Side-chain recognition between a minibinder and an anti-sigma factor antagonist

The starting design was a helical minibinder of 94 residues that lay with its second and third helices against an anti-sigma factor antagonist from Micromonosporaceae. All structures and binding outcomes described here came from computed predictions of each variant's interface, and none was measured.

Target sequence: MPDEIVTNLDRDAGTTTVALQGEVDVLTVDQVRVALEEALAVRPREIVVELRDLSFIDSTGLGALIFGFQRARDAGIRFRLAHPSRPVHQILMLSGLLEVVEVTL

Starting binder sequence: SNLTPLEARHKRENKALAEAVEKVIAPIKGLTKAAKALMYDGLEQIEKGHVRQAYELILGLYMMNKGLISKKSQKAMEAAIKKIKEQLEKQEEE

This is the structural model for those sequences.
């Protein structure tokens, strides 16, 4: 049973980092939505979603990331995805998100 | 299934919504096969009762891909997405 997929909502010098771990699916995706809403409310210069420890993401998790990206873009906040595993990177690529969102490997 | 009357009504509403939106998505030219498949995953989530998650996914995919489809298809998708949002808001109030 997935208990917690957001490990950190950290603020540093205008960058807010949302760190994800484990598996994002329909049972856990609301945690991602809430974390991104909180990050947006800070009105930082940049939001970084740290994916290093994320082992799986399905289409609902992808939807939360896309939705968060679009809200950040509309607010003038930079939005970046960091360190996706190879499987997660492939899902992001197939969605078309990698064509519009900055990704750090 | 042992649904309450409210749950039974929501299930019927969700199925009707998913069917209506599918009729909008299916004929659209210009969407990649992957984008369309992901939108269909969203319709499945509507039928399962996860209307908010489906709204976020379908809206996001639409916004990323709207420049690839005709203006007529854009208007049809926006109307469909509006229906998803309205149903989401109504059901959450109940």
């Amino acid at each position: 049973m997935p208990d917690e997929i957001v490990t950190n909502l950290d603020r540093d010098a205008g960058t807010t980092t949302v760190a994800l771990q484990g598996e994002v699916d329909v049972l856990t995706v609301d945690q991602v939505r809430v974390a991104l809403e909180e990050a947006l409310a800070v009105r930082p210069r940049e939001i970084v979603v740290e994916l290093r420890d994320l082992s799986f993401i399905d289409s609902t998790g992808l939807g939360a990331l896309i939705f968060g990206f679009q809200r950040a873009r509309d607010a003038g906040i930079r939005f970046r995805l960091a360190h996706p595993s190879r499987p997660v990177h492939q899902i992001l690529m197939l969605s078309g998100l990698l064509e519009v969102v900055e990704v750090t490997l | 299934s042992n649904l309450t009357p409210l749950e039974a009504r929501h299930k019927r509403e969700n199925k009707a919504l998913a069917e209506a939106v599918e009729k909008v998505i299916a004929p659209i030219k210009g969407l990649t096969k992957a984008a369309k498949a992901l939108m269909y995953d969203g319709l499945e989530q509507i039928e399962k009762g996860h209307v908010r998650q489906a709204y976020e996914l379908i809206l996001g995919l639409y916004m990323m891909n709207k420049g690839l489809i005709s203006k007529k298809s854009q208007k049809a998708m926006e109307a469909a997405i509006k229906k998803i949002k309205e149903q989401l808001e109504k059901q959450e109030e109940e």

On the binder's second helix, Ala34 rested on target Leu94, Leu38 on target Leu62 and Ser95, and Gln45 on target Thr60. Binder His50, in the following loop, met target Val26. Along the third helix, Arg52 lay near target Arg33, Gln53 touched target Thr60, Glu56 leaned on target Phe67, and Leu57 covered target Ser59 and Gly63. Farther along, binder Gly60 made a backbone hydrogen bond with target Gln70, and binder Met64 sat against target Ile66 and Leu97. Each mutant was made from, and compared with, the best design up to that point, called the template.

Against the starting template, p.Gln53His was predicted to leave binding about the same. The histidine kept the glutamine's contact with target Thr60 and also reached target Val29, while binder Met64 picked up target Ser95. The site apparently accepted either polar side chain, but the added contacts brought no clear benefit, and the change was not kept.

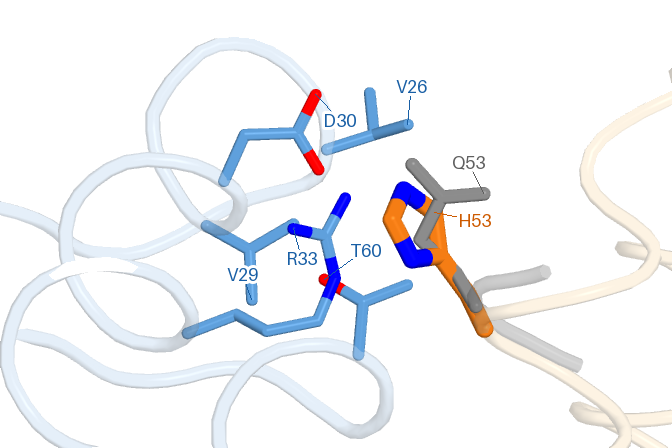
The p.Gln53His site beside target Val26, Val29, Asp30, Arg33 and Thr60, with the old side chain gray, the new one orange and target residues blue. These views use one predicted model apiece and draw its polar contacts as dashes; the text follows the consensus of the predictions, so the two can differ.

Owing to p.Leu57Lys, the modelled interaction was severely undermined. The leucine had lain over target Ser59 and Gly63, small residues that let a nonpolar group approach the helix backbone, and the mutant could not be placed reliably. Burying a charge there without a partner was probably too costly.

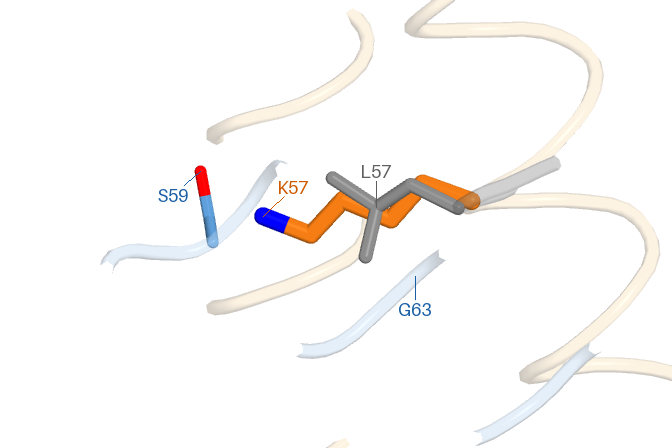
The p.Leu57Lys site with target Ser59 and Gly63.

When p.Gln53Arg was examined, predicted binding was greatly diminished. Glutamine had touched target Thr60, whereas the arginine mutant had no dependable bound arrangement. Since histidine had been tolerated, the likely difficulty was arginine's length or its full positive charge in the neighborhood of target Arg33.

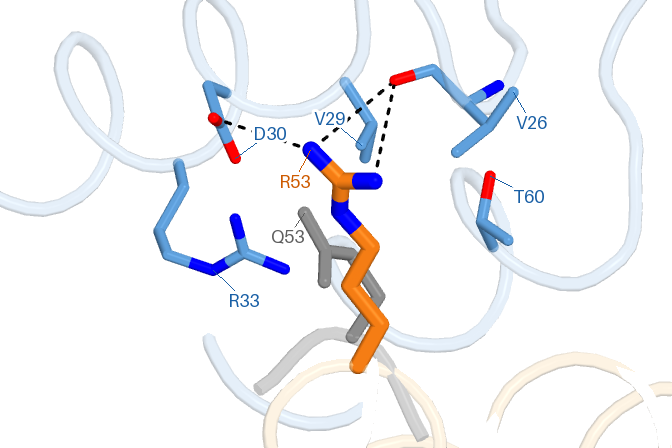
The p.Gln53Arg site with target Val26, Val29, Asp30, Arg33 and Thr60.

Computed engagement of the target by the p.Glu56Arg mutant waned sharply. The glutamate had rested against target Phe67, and after the charge reversal the binder's position became uncertain. Repulsion was a plausible cause, as target Arg33 and binder Arg52 already brought positive charges together nearby.

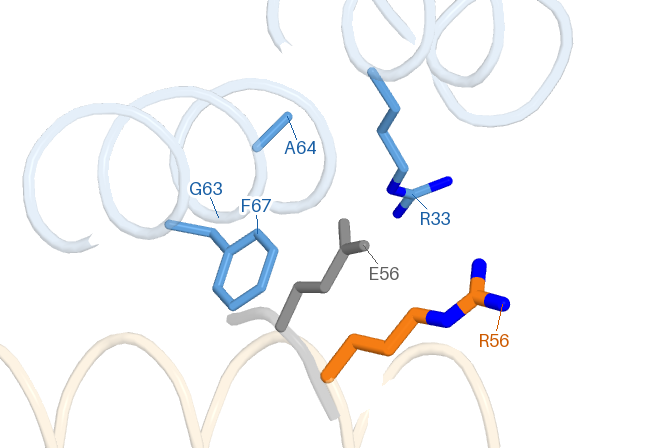
The p.Glu56Arg site with target Arg33, Gly63, Ala64 and Phe67.

The change p.Leu57Gln left the design a much weaker binder in the prediction. No convincing complex emerged once the leucine over target Ser59 and Gly63 was gone. Glutamine is uncharged and similar to leucine in size, which suggested that this patch disfavored polar groups in general, beyond lysine's charge.

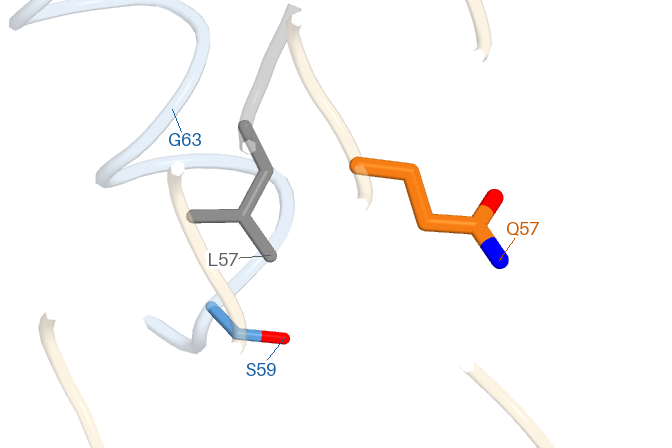
The p.Leu57Gln site with target Ser59 and Gly63.

The mutant p.Leu57Phe was classified by computation as strongly affinity-reducing. Although phenylalanine preserved the nonpolar character facing target Ser59 and Gly63, the mutant found no well-defined seat. Shape therefore seemed to matter too, with a broad, rigid ring fitting poorly where a branched aliphatic chain had lain.

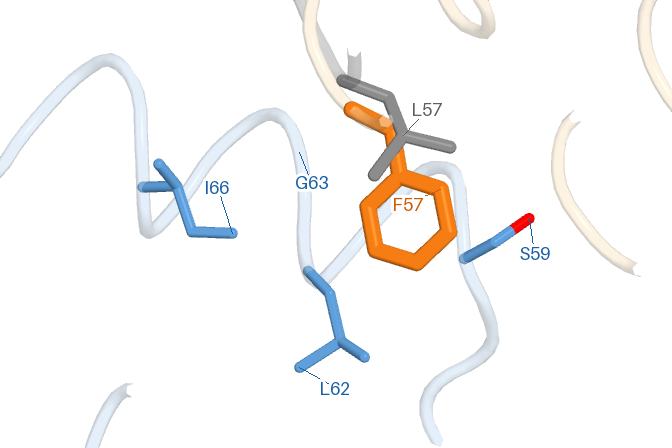
The p.Leu57Phe site with target Ser59, Leu62, Gly63 and Ile66.

Relative to the template, p.Gly60Leu was predicted to give a far poorer binder. The glycine had come close enough to target Gln70 for a backbone hydrogen bond, but the leucine's contacts could not be established. A bulky side chain at such a close approach probably held the binder's third helix off the target.

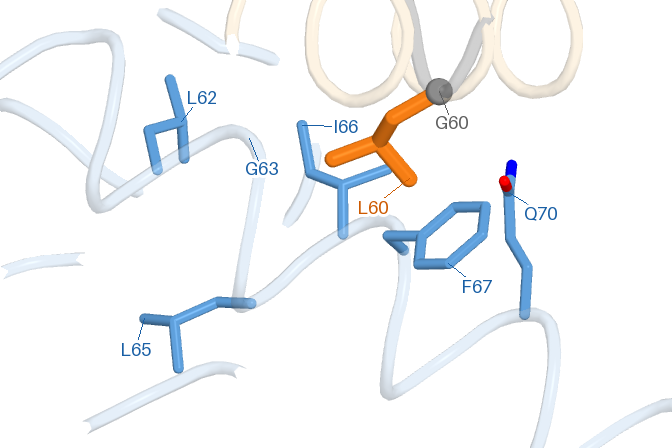
The p.Gly60Leu mutant laid onto the template's pose, with target Leu62, Gly63, Leu65, Ile66, Phe67 and Gln70.

With p.Gly60His, the computed interaction was badly weakened. The backbone bond with target Gln70 gave way to an uncertain binding geometry. That a polar ring fared like a nonpolar branch pointed to a lack of room at this position, and the glycine stayed.

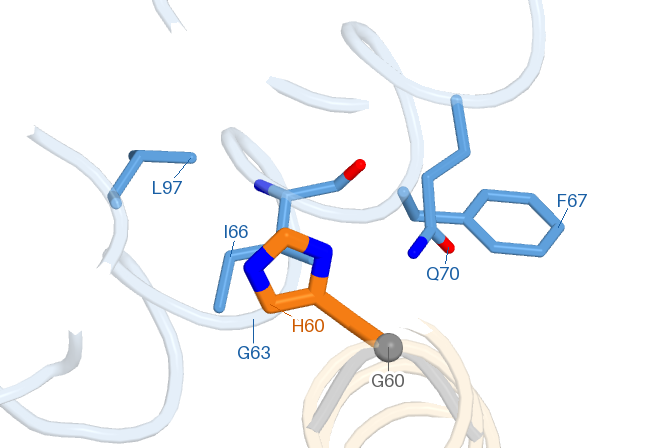
The p.Gly60His mutant laid onto the template's pose, with target Gly63, Ile66, Phe67, Gln70 and Leu97.

Next p.Leu68Lys was examined, and it enhanced predicted binding. The leucine, farther along the third helix, had made no lasting contact with the target, whereas the lysine formed a salt bridge with target Glu99. The gain could have come from that charge pair or from removing a nonpolar group that had no partner on the target. This mutant became the template.

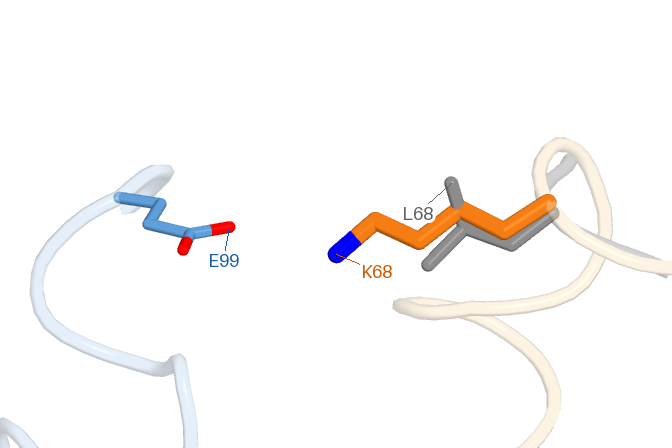
The p.Leu68Lys site with target Glu99.

Engagement of the target by the p.Glu56Met mutant declined in the prediction. Methionine retained the glutamate's contact with target Phe67 and added target Arg33 and Ala64, so it touched more of the surface yet did worse. The extra packing presumably failed to repay the loss of a negative charge near target Arg33, and the change was dropped.

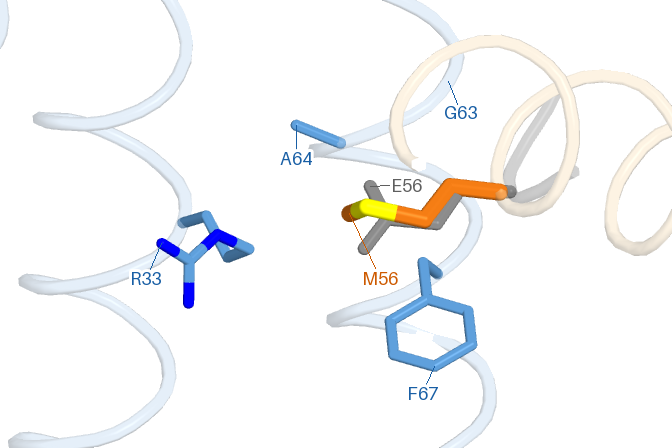
The p.Glu56Met site with target Arg33, Gly63, Ala64 and Phe67.

Together, p.Ala35Val and p.Met63Asp made the design a stronger predicted binder. On the second helix, Ala35 had lacked a steady partner, and valine only grazed target Leu94 and Ser95. On the third, Met63 had merely brushed target Gln70, while aspartate hydrogen-bonded to it and formed a salt bridge with target Arg73. Binder Leu61 and Met64 also settled onto target Ser95, and binder Ala34 renewed its contact with target Leu94. A carboxylate is well matched to neighboring amide and guanidinium groups, but neither change was tried alone, so the credit could not be divided. Both entered the template.

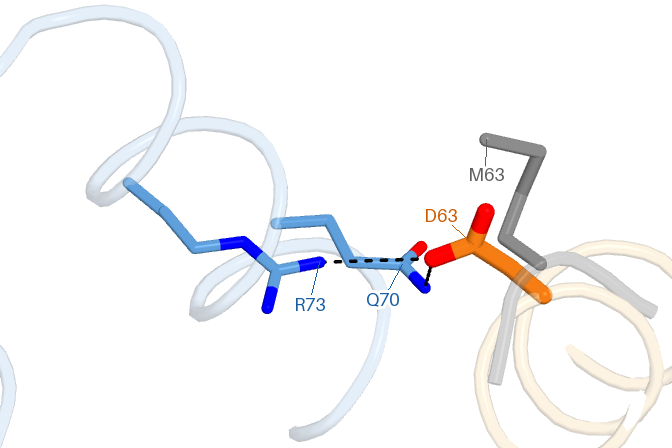
The p.Met63Asp site with target Gln70 and Arg73.

The mutant p.Lys68Thr was classed as roughly neutral for predicted affinity. The salt bridge with target Glu99 disappeared, and threonine made no regular contact in its place. The bridge thus seemed dispensable in this template, and the earlier gain may have owed more to replacing leucine with a polar residue. Lysine was retained.

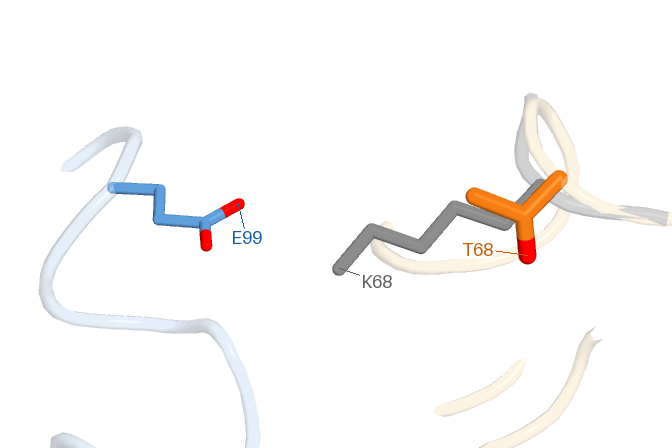
The p.Lys68Thr site with target Glu99.

Set against the template, p.Asp41Phe was predicted to yield a much poorer binder. The aspartate, on the second helix, had sat against target Ser59, and the mutant could not be positioned with confidence. A large nonpolar ring was probably ill suited to the space beside the hydroxyl groups of target Ser59 and Thr60.

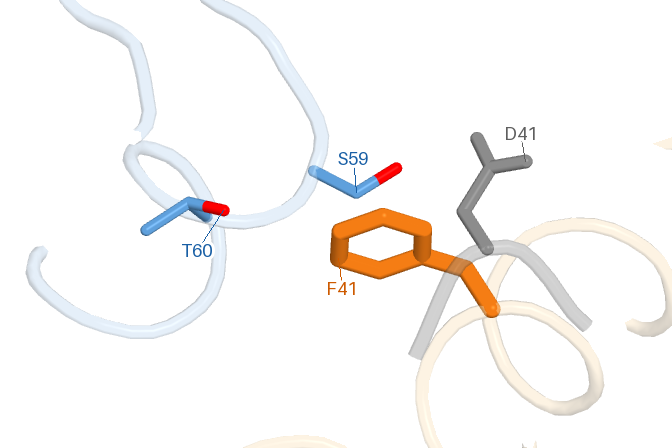
The p.Asp41Phe site with target Ser59 and Thr60.

Through p.Met64Val, the modelled interaction was reinforced. Methionine had stretched across target Ile66, Ser95, Gly96 and Leu97; valine gave up the first two, kept the others and added target Val100. Elsewhere, binder Val35 came to rest on target Ser95, and binder Leu59 on target Phe67. The shorter, less flexible side chain may have let both helices seat more snugly around this largely nonpolar patch. The change was carried forward.

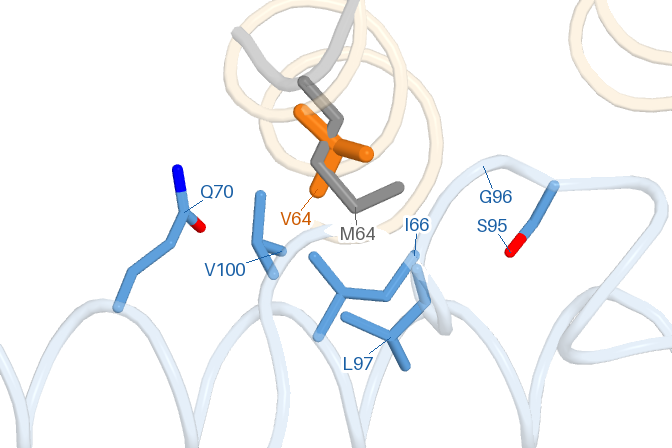
The p.Met64Val site with target Ile66, Gln70, Ser95, Gly96, Leu97 and Val100.

On examination of p.Glu56Asp, computed binding was enhanced. Where glutamate had leaned on target Phe67, aspartate, shorter by one methylene group, formed a salt bridge with target Arg33. Binder Leu57 gained target Leu62, although binder Leu59 left target Phe67 and binder Arg52 again lay close to target Arg33. Taken with the arginine and methionine mutants, this suggested that position 56 favored a negative charge and that the shorter acid placed it better. The mutant became the template.

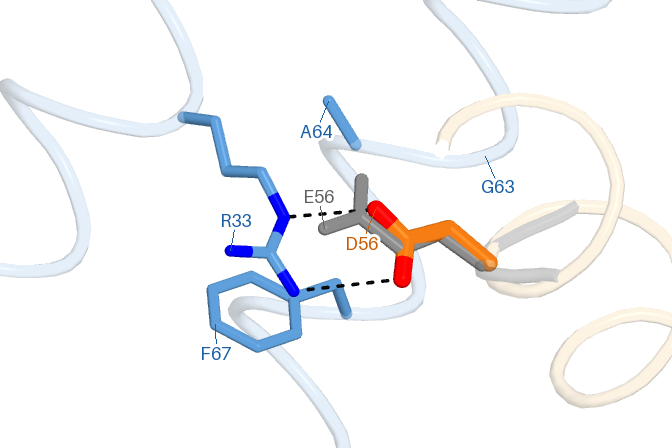
The p.Glu56Asp site with target Arg33, Gly63, Ala64 and Phe67.

Predicted engagement of the target by the p.Arg52Ala mutant persisted essentially unchanged. Alanine removed the like-charge approach to target Arg33 and made no steady contact of its own. Relief of that repulsion might have been expected to help, and the contacts did not explain why it failed to. The template kept its arginine.

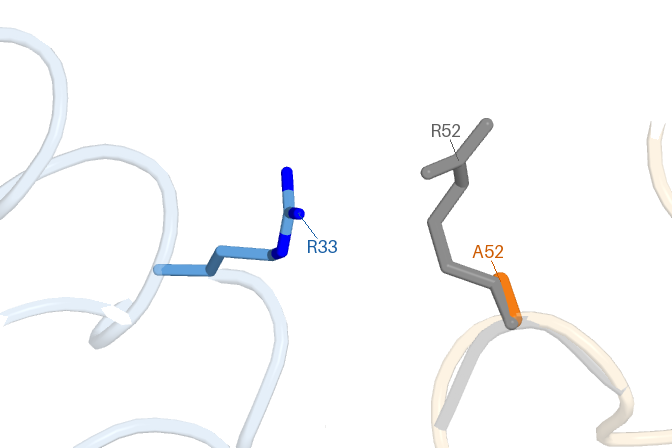
The p.Arg52Ala site with target Arg33.

The pair p.Gln53His and p.Asp56Val left a weaker binder by prediction. In this template, Gln53 hydrogen-bonded to target Asp30; histidine lost that bond while keeping target Thr60 and adding target Val29. Valine traded the salt bridge with target Arg33 for contact with target Gly63. Binder Leu61 gained target Ile66, but binder Gln45 parted from target Thr60 and binder Leu57 from target Leu62. Loss of the acid was a plausible cause, given histidine's earlier neutrality, though that result came from a different template and did not settle the matter. Neither change was kept.

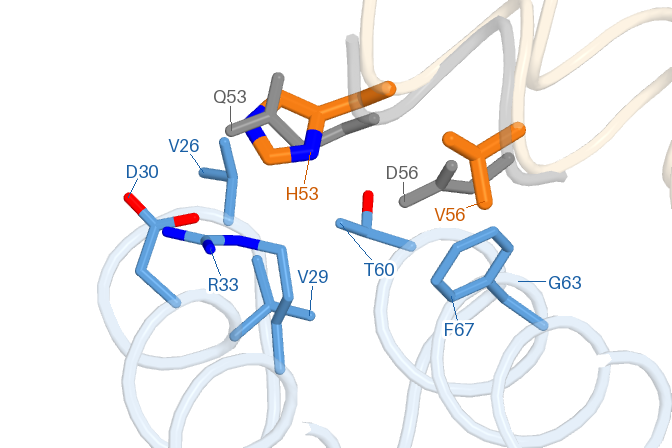
The p.Gln53His and p.Asp56Val sites with target Val26, Val29, Asp30, Arg33, Thr60, Gly63 and Phe67.

The mutant combining p.Asp56Tyr and p.Leu57Tyr was classified as greatly reducing predicted affinity. Binder Tyr56 lost the bridge to target Arg33 and found no stable partner, while binder Tyr57 still covered target Ser59, Leu62 and Gly63. Binder Leu61 gained target Ile66, but binder Asp41, Gln45 and His50 lost target Ser59, Thr60 and Val26, respectively. The rings may have wedged that end of the interface open, although their separate effects could not be told apart. The template stood.

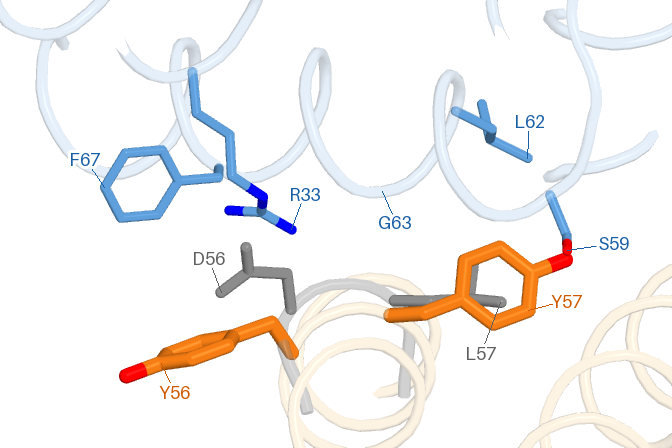
The p.Asp56Tyr and p.Leu57Tyr sites with target Arg33, Ser59, Leu62, Gly63 and Phe67.

The best design overall carried p.Ala35Val, p.Glu56Asp, p.Met63Asp, p.Met64Val and p.Leu68Lys. It was predicted to bind far better than the starting design, and its interface was modelled with confidence.

Final binder sequence: SNLTPLEARHKRENKALAEAVEKVIAPIKGLTKAVKALMYDGLEQIEKGHVRQAYDLILGLYDVNKGKISKKSQKAMEAAIKKIKEQLEKQEEE

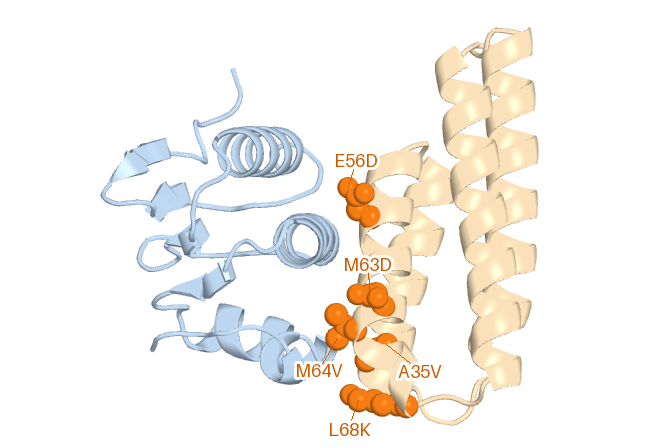
The whole final complex, with the target pale blue, the binder pale orange and side chains that differ from the start as orange spheres.

For this target, the predictions favored a compact, closely fitted nonpolar center. That meant leucine at binder position 57 over target Ser59, Leu62 and Gly63, glycine at binder position 60, and valine in preference to methionine at binder position 64, against target Gly96, Leu97 and Val100. Binder Ala34, Val35, Leu38 and Leu61 extended this surface around target Leu94 and Ser95, and binder Asn65 hydrogen-bonded to the backbone of target Ser95, although their individual contributions were not tested.

Around the center, the predictions favored short acids facing the target's arginines: binder Asp56 at target Arg33 and, on the evidence of a paired change, binder Asp63 at target Gln70 and Arg73. Binder Gln53 suited target Asp30 and Thr60, while binder position 68 did about equally well with lysine or threonine, and position 52 with arginine or alanine. The predictions disfavored bulky replacements at binder positions 41 and 60, polar or aromatic residues at 57, arginine at 53 or 56, and loss of the acid at 56, even when its replacement touched more of the target.